Researcher: The target is the rhodanese domain protein from Lachnoclostridium phytofermentans: MYFEGVRLDEISRYIDRKDAIIVDLRKKEDYDKGHIPNAVSVPYTSSEELAEKVRYFKVIILYCYRGNLSMLAARDLSGIQGKVYHICGGIHAYPYRLER
The starting nanobody, numbered sequentially like the target: QVQLVESGGGSVQAGGSLRLSCAASGSSLHALVEGWYRQAPGKQRELVAAITYRGFAHYADFVKGRFTISRDNAKNTVYLQMNSLKPEDTAVYYCKAIMSYSSSSYVFESYWGQGTQVTVSS

In silico complex, binder last:
């Protein structure tokens, strides 16, 4: 299993990359209240469903509210060629302005 | 419901070109990933090319620069320009799209076209 946490100051390097995806695993209602810039809402259901949506990105950054779910989701992603990261501390630890 | 309609298939001689189109029908469509797969008789369906909503394109190794995937967001249409065609490219080509069809919903689902035949003769 290949995954690792990413520091919050490193996230800005991925926000604008065309080969990267930032995935909000929270409920859609939480996403609509505020999300990391350019994040895509993919409420977590299963590793298979998630993998289908992210497999063609070279960098995949997962987050949830506090980081526990996104760490487990990153661990469970298999058969993915891209690099999988999760945000340590989740969106709760994200100190910058959120997007709506 | 989202429906994908492929067009542009047909027969060509080796070295020829074809352009496949896949138009998505529906309102308020939001694509995540769109692409082309192919299946030759007796073989498994395989990826040809995919393009992300941010415009990043991924190609199977056998493409070797011969094909180009592109998207026209205004028409909800993805294209596959196929140049320097070889008999080995003969297959049914399927459009696949992962998309949401509601602006109030971000539930992305997979949709497939019915397929279009490409035949390359030597």
């Amino acid at each position: 299993m290949y995954f690792e946490g990413v520091r919050l100051d490193e996230i800005s390097r991925y926000i604008d990359r065309k080969d990267a995806i930032i995935v909000d695993l929270r409920k859609k209602e939480d996403y609509d209240k505020g999300h990391i810039p350019n994040a895509v809402s993919v409420p977590y259901t299963s590793s298979e469903e998630l993998a289908e949506k992210v497999r063609y990105f070279k960098v995949i950054i997962l987050y949830c509210y506090r980081g526990n779910l996104s760490m487990l989701a990153a661990r469970d992603l298999s058969g993915i060629q891209g690099k999988v990261y999760h945000i340590c501390g989740g969106i709760h630890a994200y100190p910058y302005r959120l997007e709506r | 419901q989202v429906q994908l309609v492929e067009s542009g298939g047909g027969s060509v001689q080796a070295g020829g070109s074809l352009r496949l189109s896949c138009a998505a029908s529906g309102s308020s469509l939001h694509a995540l990933v769109e692409g082309w797969y192919r299946q030759a008789p007796g073989k498994q369906r395989e990826l040809v090319a995919a393009i992300t909503y941010r415009g990043f394109a991924h190609y199977a190794d056998f493409v070797k620069g011969r094909f180009t995937i592109s998207r026209d967001n205004a028409k909800n249409t993805v294209y596959l320009q196929m140049n320097s065609l070889k008999p080995e490219d003969t297959a049914v080509y399927y459009c696949k799209a992962i998309m949401s069809y509601s602006s109030s919903s971000y539930v992305f689902e997979s949709y497939w076209g019915q397929g279009t035949q490409v035949t390359v003769s030597s």

Modeller: All structures and binding effects here are computed, not measured, and may be mistaken.

Researcher: How would affinity compare with L32→W/Y106→D/S110→R in the binder?

Modeller: It is predicted to be lower, so the start remains the current lead. In CDR1, W32 keeps leucine's contacts with target V40 and K53, adding I21 and a backbone hydrogen bond to K53. In CDR3, D106 trades target Y31 for P43, while R110 forms salt bridges with target E49 and E52 but sits near the like-charged K53. Binder I98 and F108 each lose a contact, perhaps through crowding.

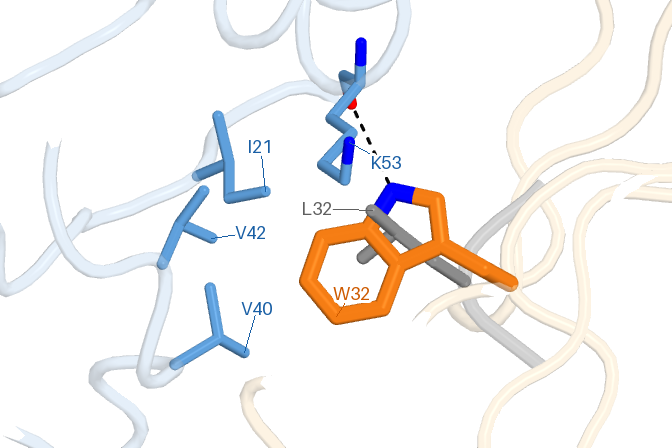
L32→W near target I21, V40 and K53, with the old side chain gray, the new one orange and target residues blue. Dashes in these pictures mark polar contacts in a single prediction; the description keeps to bonds found in a majority of the models.

Researcher: Does Y106→D alone strengthen or weaken the grip?

Modeller: It strengthens the predicted grip, making this the current lead. The tyrosine lay against target K28 and Y31, whereas aspartate only grazes K28. A negative charge may suit that lysine, though no salt bridge appears. The previous loss therefore probably came from W32, R110 or both.

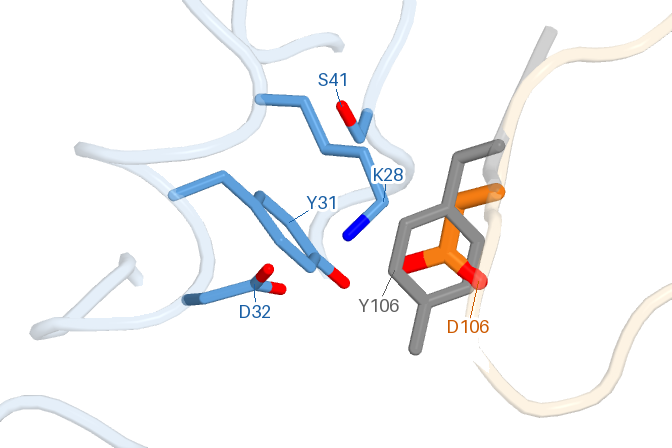
Y106→D near target K28, Y31 and D32.

Researcher: L32→T/K96→R/D106→V: keep or toss?

Modeller: Toss; predicted binding is far worse, with no reliable bound structure. Binder L32 rested on target V40 and K53, and K96 in CDR3 paired with target E52. Threonine offers less nonpolar surface, arginine reshapes the charged tip and valine removes the charge at 106. Any could contribute.

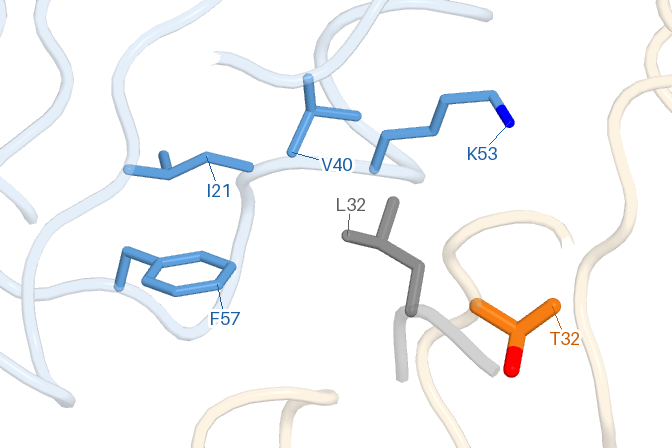
L32→T near target I21, V40 and K53.

Researcher: What happens to affinity with L32→F/R54→Y/D106→W?

Modeller: Predicted affinity falls sharply, and the binder's placement becomes uncertain. R54 in CDR2 hydrogen-bonded to the backbone of target I15 and R17, which tyrosine may be unable to reproduce. Large rings at binder positions 32 and 106 could also fit poorly.

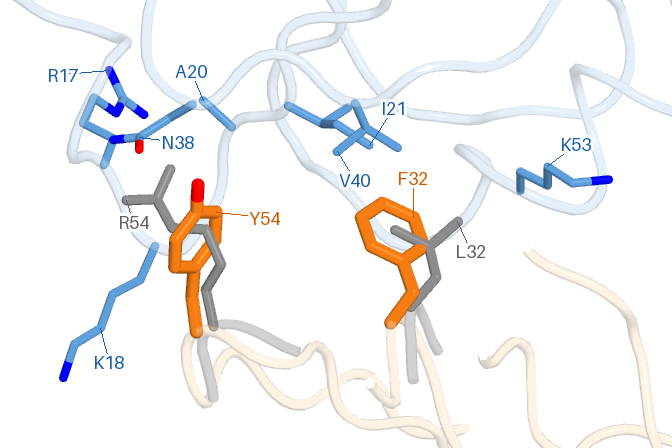
R54→Y/L32→F near target R17, K18, V40 and K53.

Researcher: Does T52→V/D106→G/F108→Y tighten or loosen the hold?

Modeller: Neither; the modelled hold is essentially unchanged, and the current lead stays. In CDR2, V52 touches target Y56 as well as F57. G106 gives up the light contact with target K28, and Y108 in CDR3 trades target V40 for V42 and E49 while keeping K53. These effects may be small or may cancel.

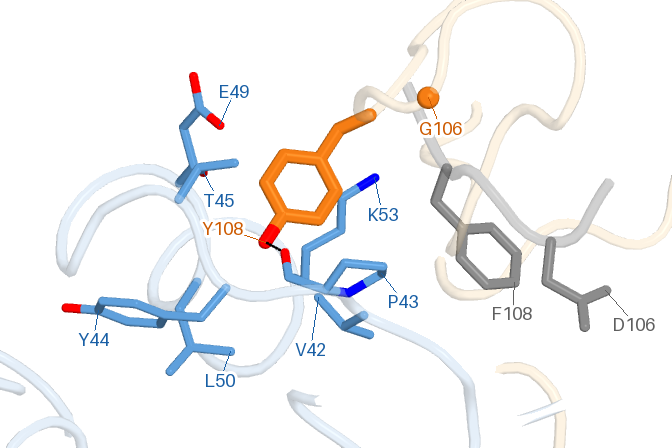
F108→Y/D106→G near target V42, E49 and K53.

Researcher: Keep or toss T52→R/Y53→E/R54→D?

Modeller: Toss; computed binding is much poorer, and no dependable complex emerges. Binder T52 and Y53 covered target F57, an aromatic surface that probably disfavors charged neighbors. Aspartate at 54 also cannot donate arginine's hydrogen bonds and could repel target D16.

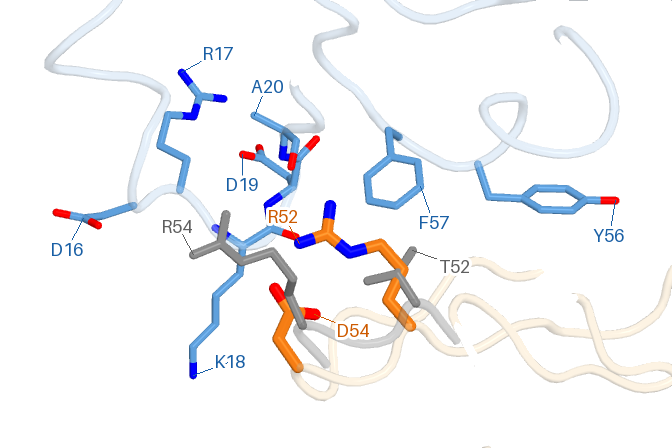
R54→D/T52→R laid onto the earlier design's pose, near target D16, R17, Y56 and F57.

Researcher: How does affinity compare with T52→V/A57→T/H58→K, all in CDR2?

Modeller: Predicted affinity is higher, and this becomes the current lead. Valine, threonine's nonpolar counterpart, reaches both target Y56 and F57. The binder's new K58 hydrogen-bonds to the backbone of target R55, where histidine leaned on Y56, and binder position 57 makes no steady contact either way. Binder K96 gains a hydrogen bond to target Y56, though L47 and I98 each lose a contact. No single change can take the credit.

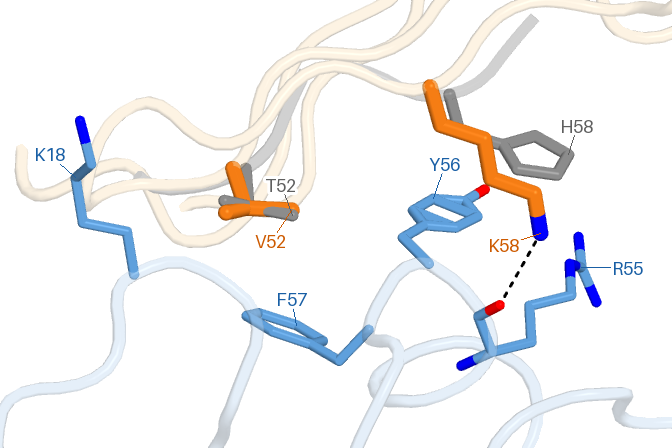
T52→V/H58→K near target R55, Y56 and F57.

Researcher: Does F56→L make the grip stronger or weaker?

Modeller: Far weaker in the prediction, which finds no convincing way to dock. This CDR2 phenylalanine lay against target K18, D19 and K58. Leucine is also hydrophobic, so the ring's broad, flat face seems to matter, plausibly as a platform for the lysines' long side chains.

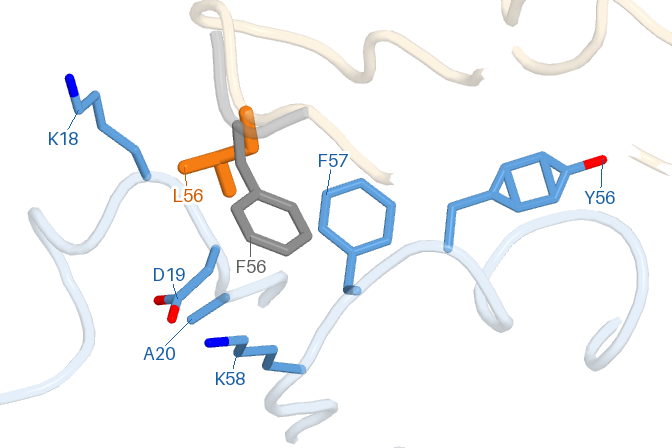
F56→L laid onto the earlier design's pose, near target K18, D19 and K58.

Researcher: Is S28→G/H30→S/F108→Y one to keep?

Modeller: No; predicted binding drops steeply, leaving no trustworthy pose. Binder S28 and H30 had no steady target contact, and Y108 was tolerated in an earlier combination, so contacts do not explain this. CDR1 may have changed shape.

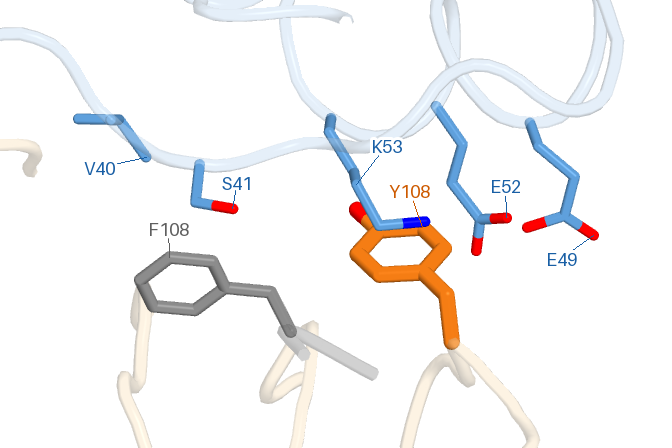
F108→Y laid onto the earlier design's pose, near target V40 and K53.

Researcher: Where would Y53→E/F56→L/F108→H leave affinity?

Modeller: Much lower, by prediction, with the binding mode unresolved. F56→L was damaging alone and could account for this. The other changes put more polar groups where binder rings met target V40, F57 and K53, but their cost cannot be separated.

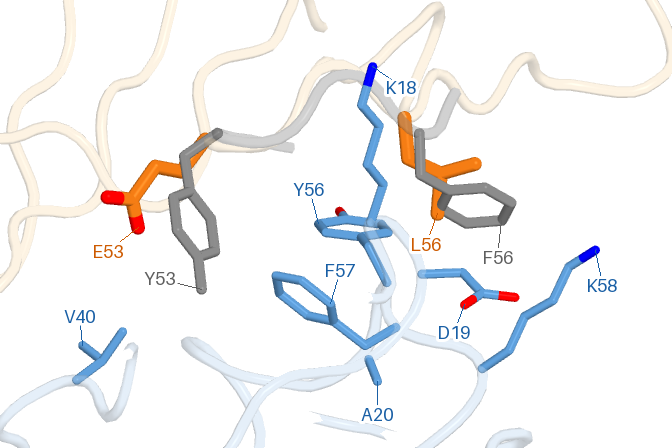
F56→L/Y53→E near target K18, D19, V40 and F57.

Researcher: Does Y53→W/S104→G/S105→N help or hurt the grip?

Modeller: It greatly hurts the predicted grip, and no clear pose remains. Tryptophan may be too bulky where binder Y53 met target V40 and F57. The two CDR3 serines only brushed the target around K28, though replacing them could alter the loop.

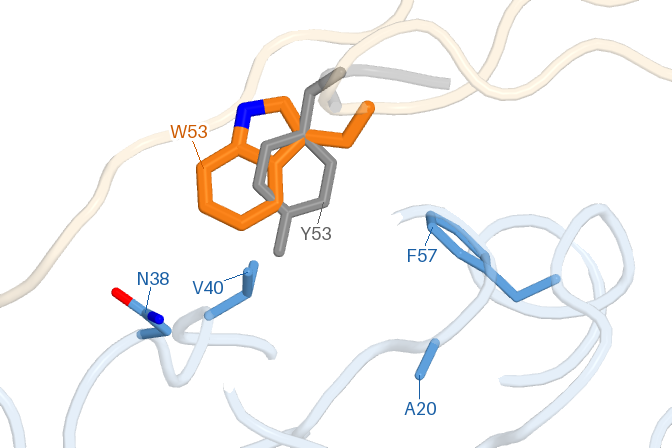
Y53→W laid onto the earlier design's pose, near target N38, V40 and F57.

Researcher: L32→V/R54→G/F56→W: keep or toss?

Modeller: Toss; modelled binding is far worse, without a credible complex. Valine shortens the binder's reach toward target I21, V40 and K53, and glycine removes the side chain lying along target D16 and K18. Tryptophan keeps position 56 aromatic, but in this company we cannot tell whether it fits.

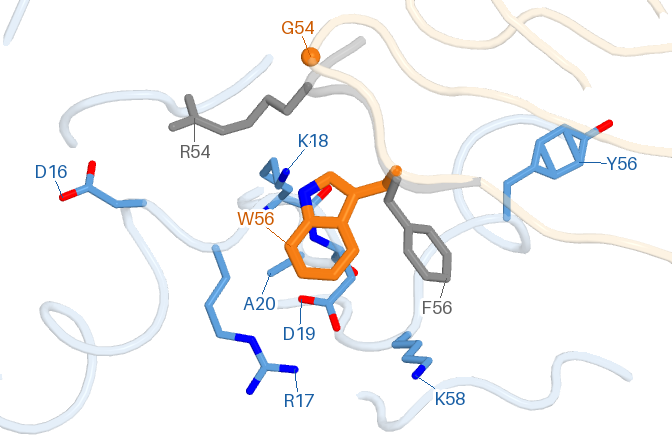
F56→W/R54→G laid onto the earlier design's pose, near target D16, K18, D19 and K58.

Researcher: What affinity would you expect from L32→V/Y53→R/S104→R?

Modeller: Far lower predicted affinity, with no settled placement. Besides shortening binder L32, this puts one arginine by the nonpolar target V40 and F57 and another near target K28. Lost packing and charge repulsion are both plausible.

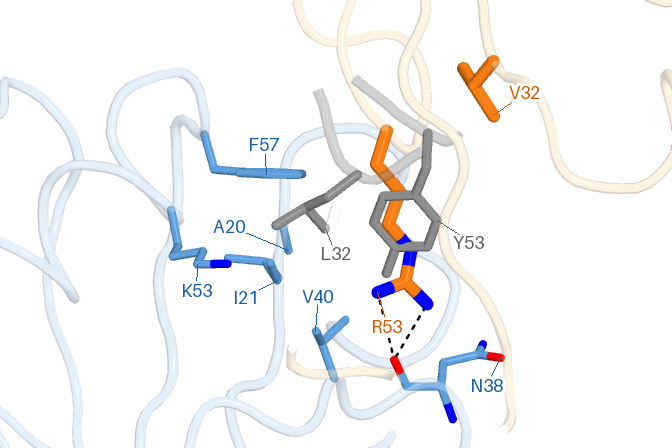
Y53→R/L32→V near target I21, V40, K53 and F57.

Researcher: Does A31→I/Y101→T/S105→G strengthen or weaken the hold?

Modeller: It strengthens the computed hold, giving a new current lead. Neither I31 in CDR1 nor T101 and G105 in CDR3 steadily touches the target, and only S105 did before, faintly, at target K28. Binder I98 gains contact with target Y56, so the benefit may come indirectly through loop shape.

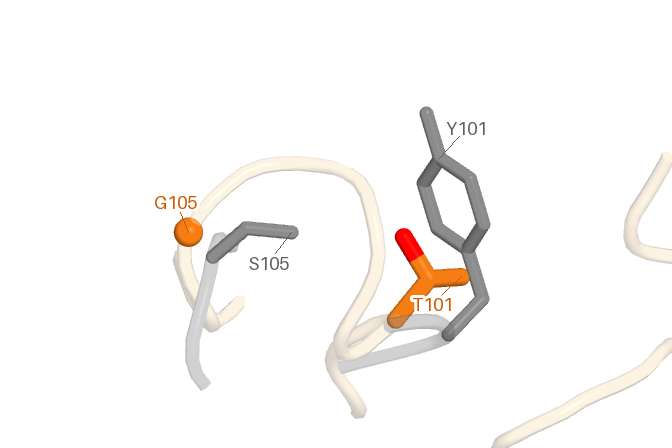
S105→G/Y101→T, with no target residue close enough to be drawn.

Researcher: Would you keep Y53→N/V107→R/F108→Y?

Modeller: Either way, predicted binding is about the same, so the current lead stands. N53 only skims target F57, which binder V33 no longer touches. R107 stays clear of the target, as valine did, and Y108 preserves the contacts with target V40 and K53. A ring at binder position 53 therefore seems dispensable here.

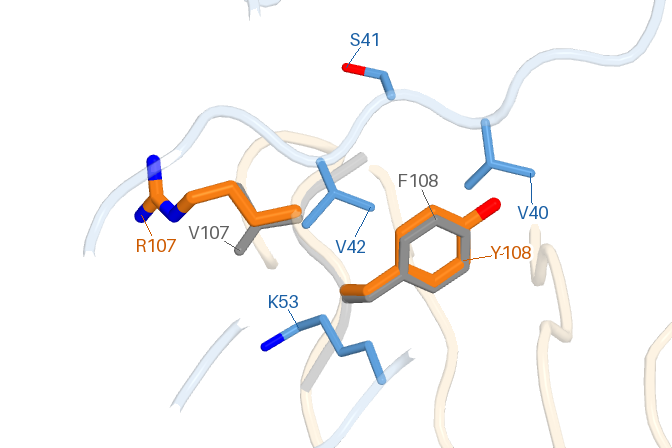
F108→Y/V107→R near target V40, V42 and K53.

Researcher: How would affinity respond to V52→G/K96→F/S110→D?

Modeller: It is predicted to fall. Glycine abandons target Y56 and F57. F96 touches target Y56 but loses lysine's hydrogen bond to it and the salt bridge to target E52. D110 replaces a hydrogen bond to E52 with a like charge. New contacts from binder L47 and Y53 apparently do not compensate.

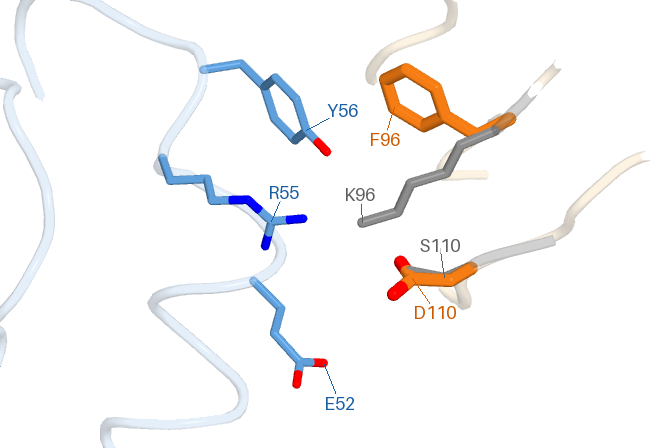
K96→F/S110→D near target E52, R55 and Y56.

Researcher: Is the grip firmer or looser with L32→E/Y53→R/F56→P?

Modeller: Much looser, as modelled. E32 leaves the hydrophobic patch of target I21, V40 and F57, and P56 keeps target D19 but loses both lysines. R53 swaps target F57 for backbone hydrogen bonds to R17 and A20, while binder R54 loses its bond to target I15. The lost packing probably outweighs the new bonds.

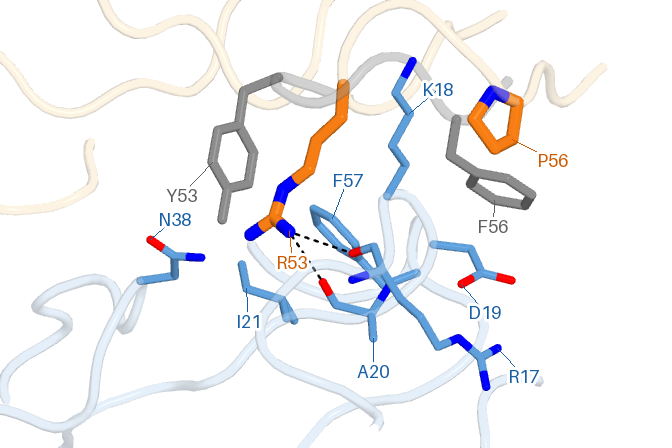
F56→P/Y53→R near target R17, K18, D19 and A20.

Researcher: A50→L/F56→G/F108→A: keep or toss?

Modeller: Toss; predicted binding is far poorer, and the pose is undetermined. Two binder rings disappear, one from target K18, D19 and K58, the other from target V40 and K53. Leucine may also crowd target Y56, which the small A50 in CDR2 touched.

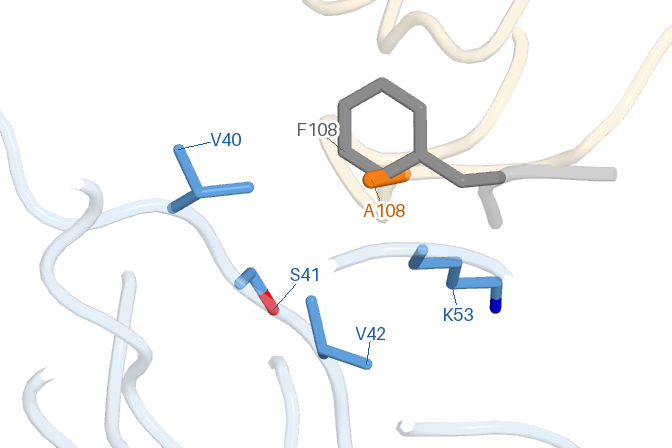
F108→A near target V40, V42 and K53.

Researcher: Which design is best overall?

Modeller: The one carrying A31→I/T52→V/A57→T/H58→K/Y101→T/S105→G/Y106→D. It is predicted to bind far better than the start, with a confidently modelled interface: QVQLVESGGGSVQAGGSLRLSCAASGSSLHILVEGWYRQAPGKQRELVAAIVYRGFTKYADFVKGRFTISRDNAKNTVYLQMNSLKPEDTAVYYCKAIMSTSSSGDVFESYWGQGTQVTVSS

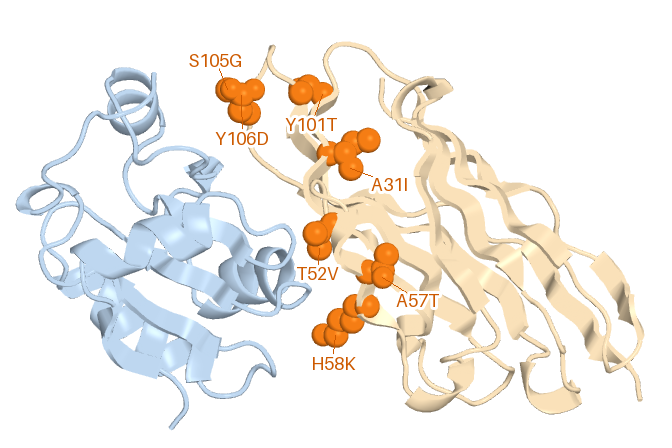
The whole final complex, with the target pale blue, the binder pale orange and side chains that differ from the start as orange spheres.

Researcher: What does this target want from a binder?

Modeller: The predictions favor nonpolar cover for target I21, V40, Y56 and F57, supplied by binder L32, V33, A50, V52 and I98. They favor phenylalanine at binder 56 against target K18, D19 and K58, and phenylalanine or, in some combinations, tyrosine at binder 108 against target V40 and K53.

Around that core, they favor binder K96 and S110 facing target E52, binder R54 and K58 bonding to the target backbone, and aspartate over tyrosine at binder 106.

Avoid shrinking binder F56, burying charges in the nonpolar patch or placing an acid beside target E52. Every variant replacing binder L32 or R54 also fares worse. Only Y106→D and F56→L appear alone, so the other preferences are inferred from combinations and contacts.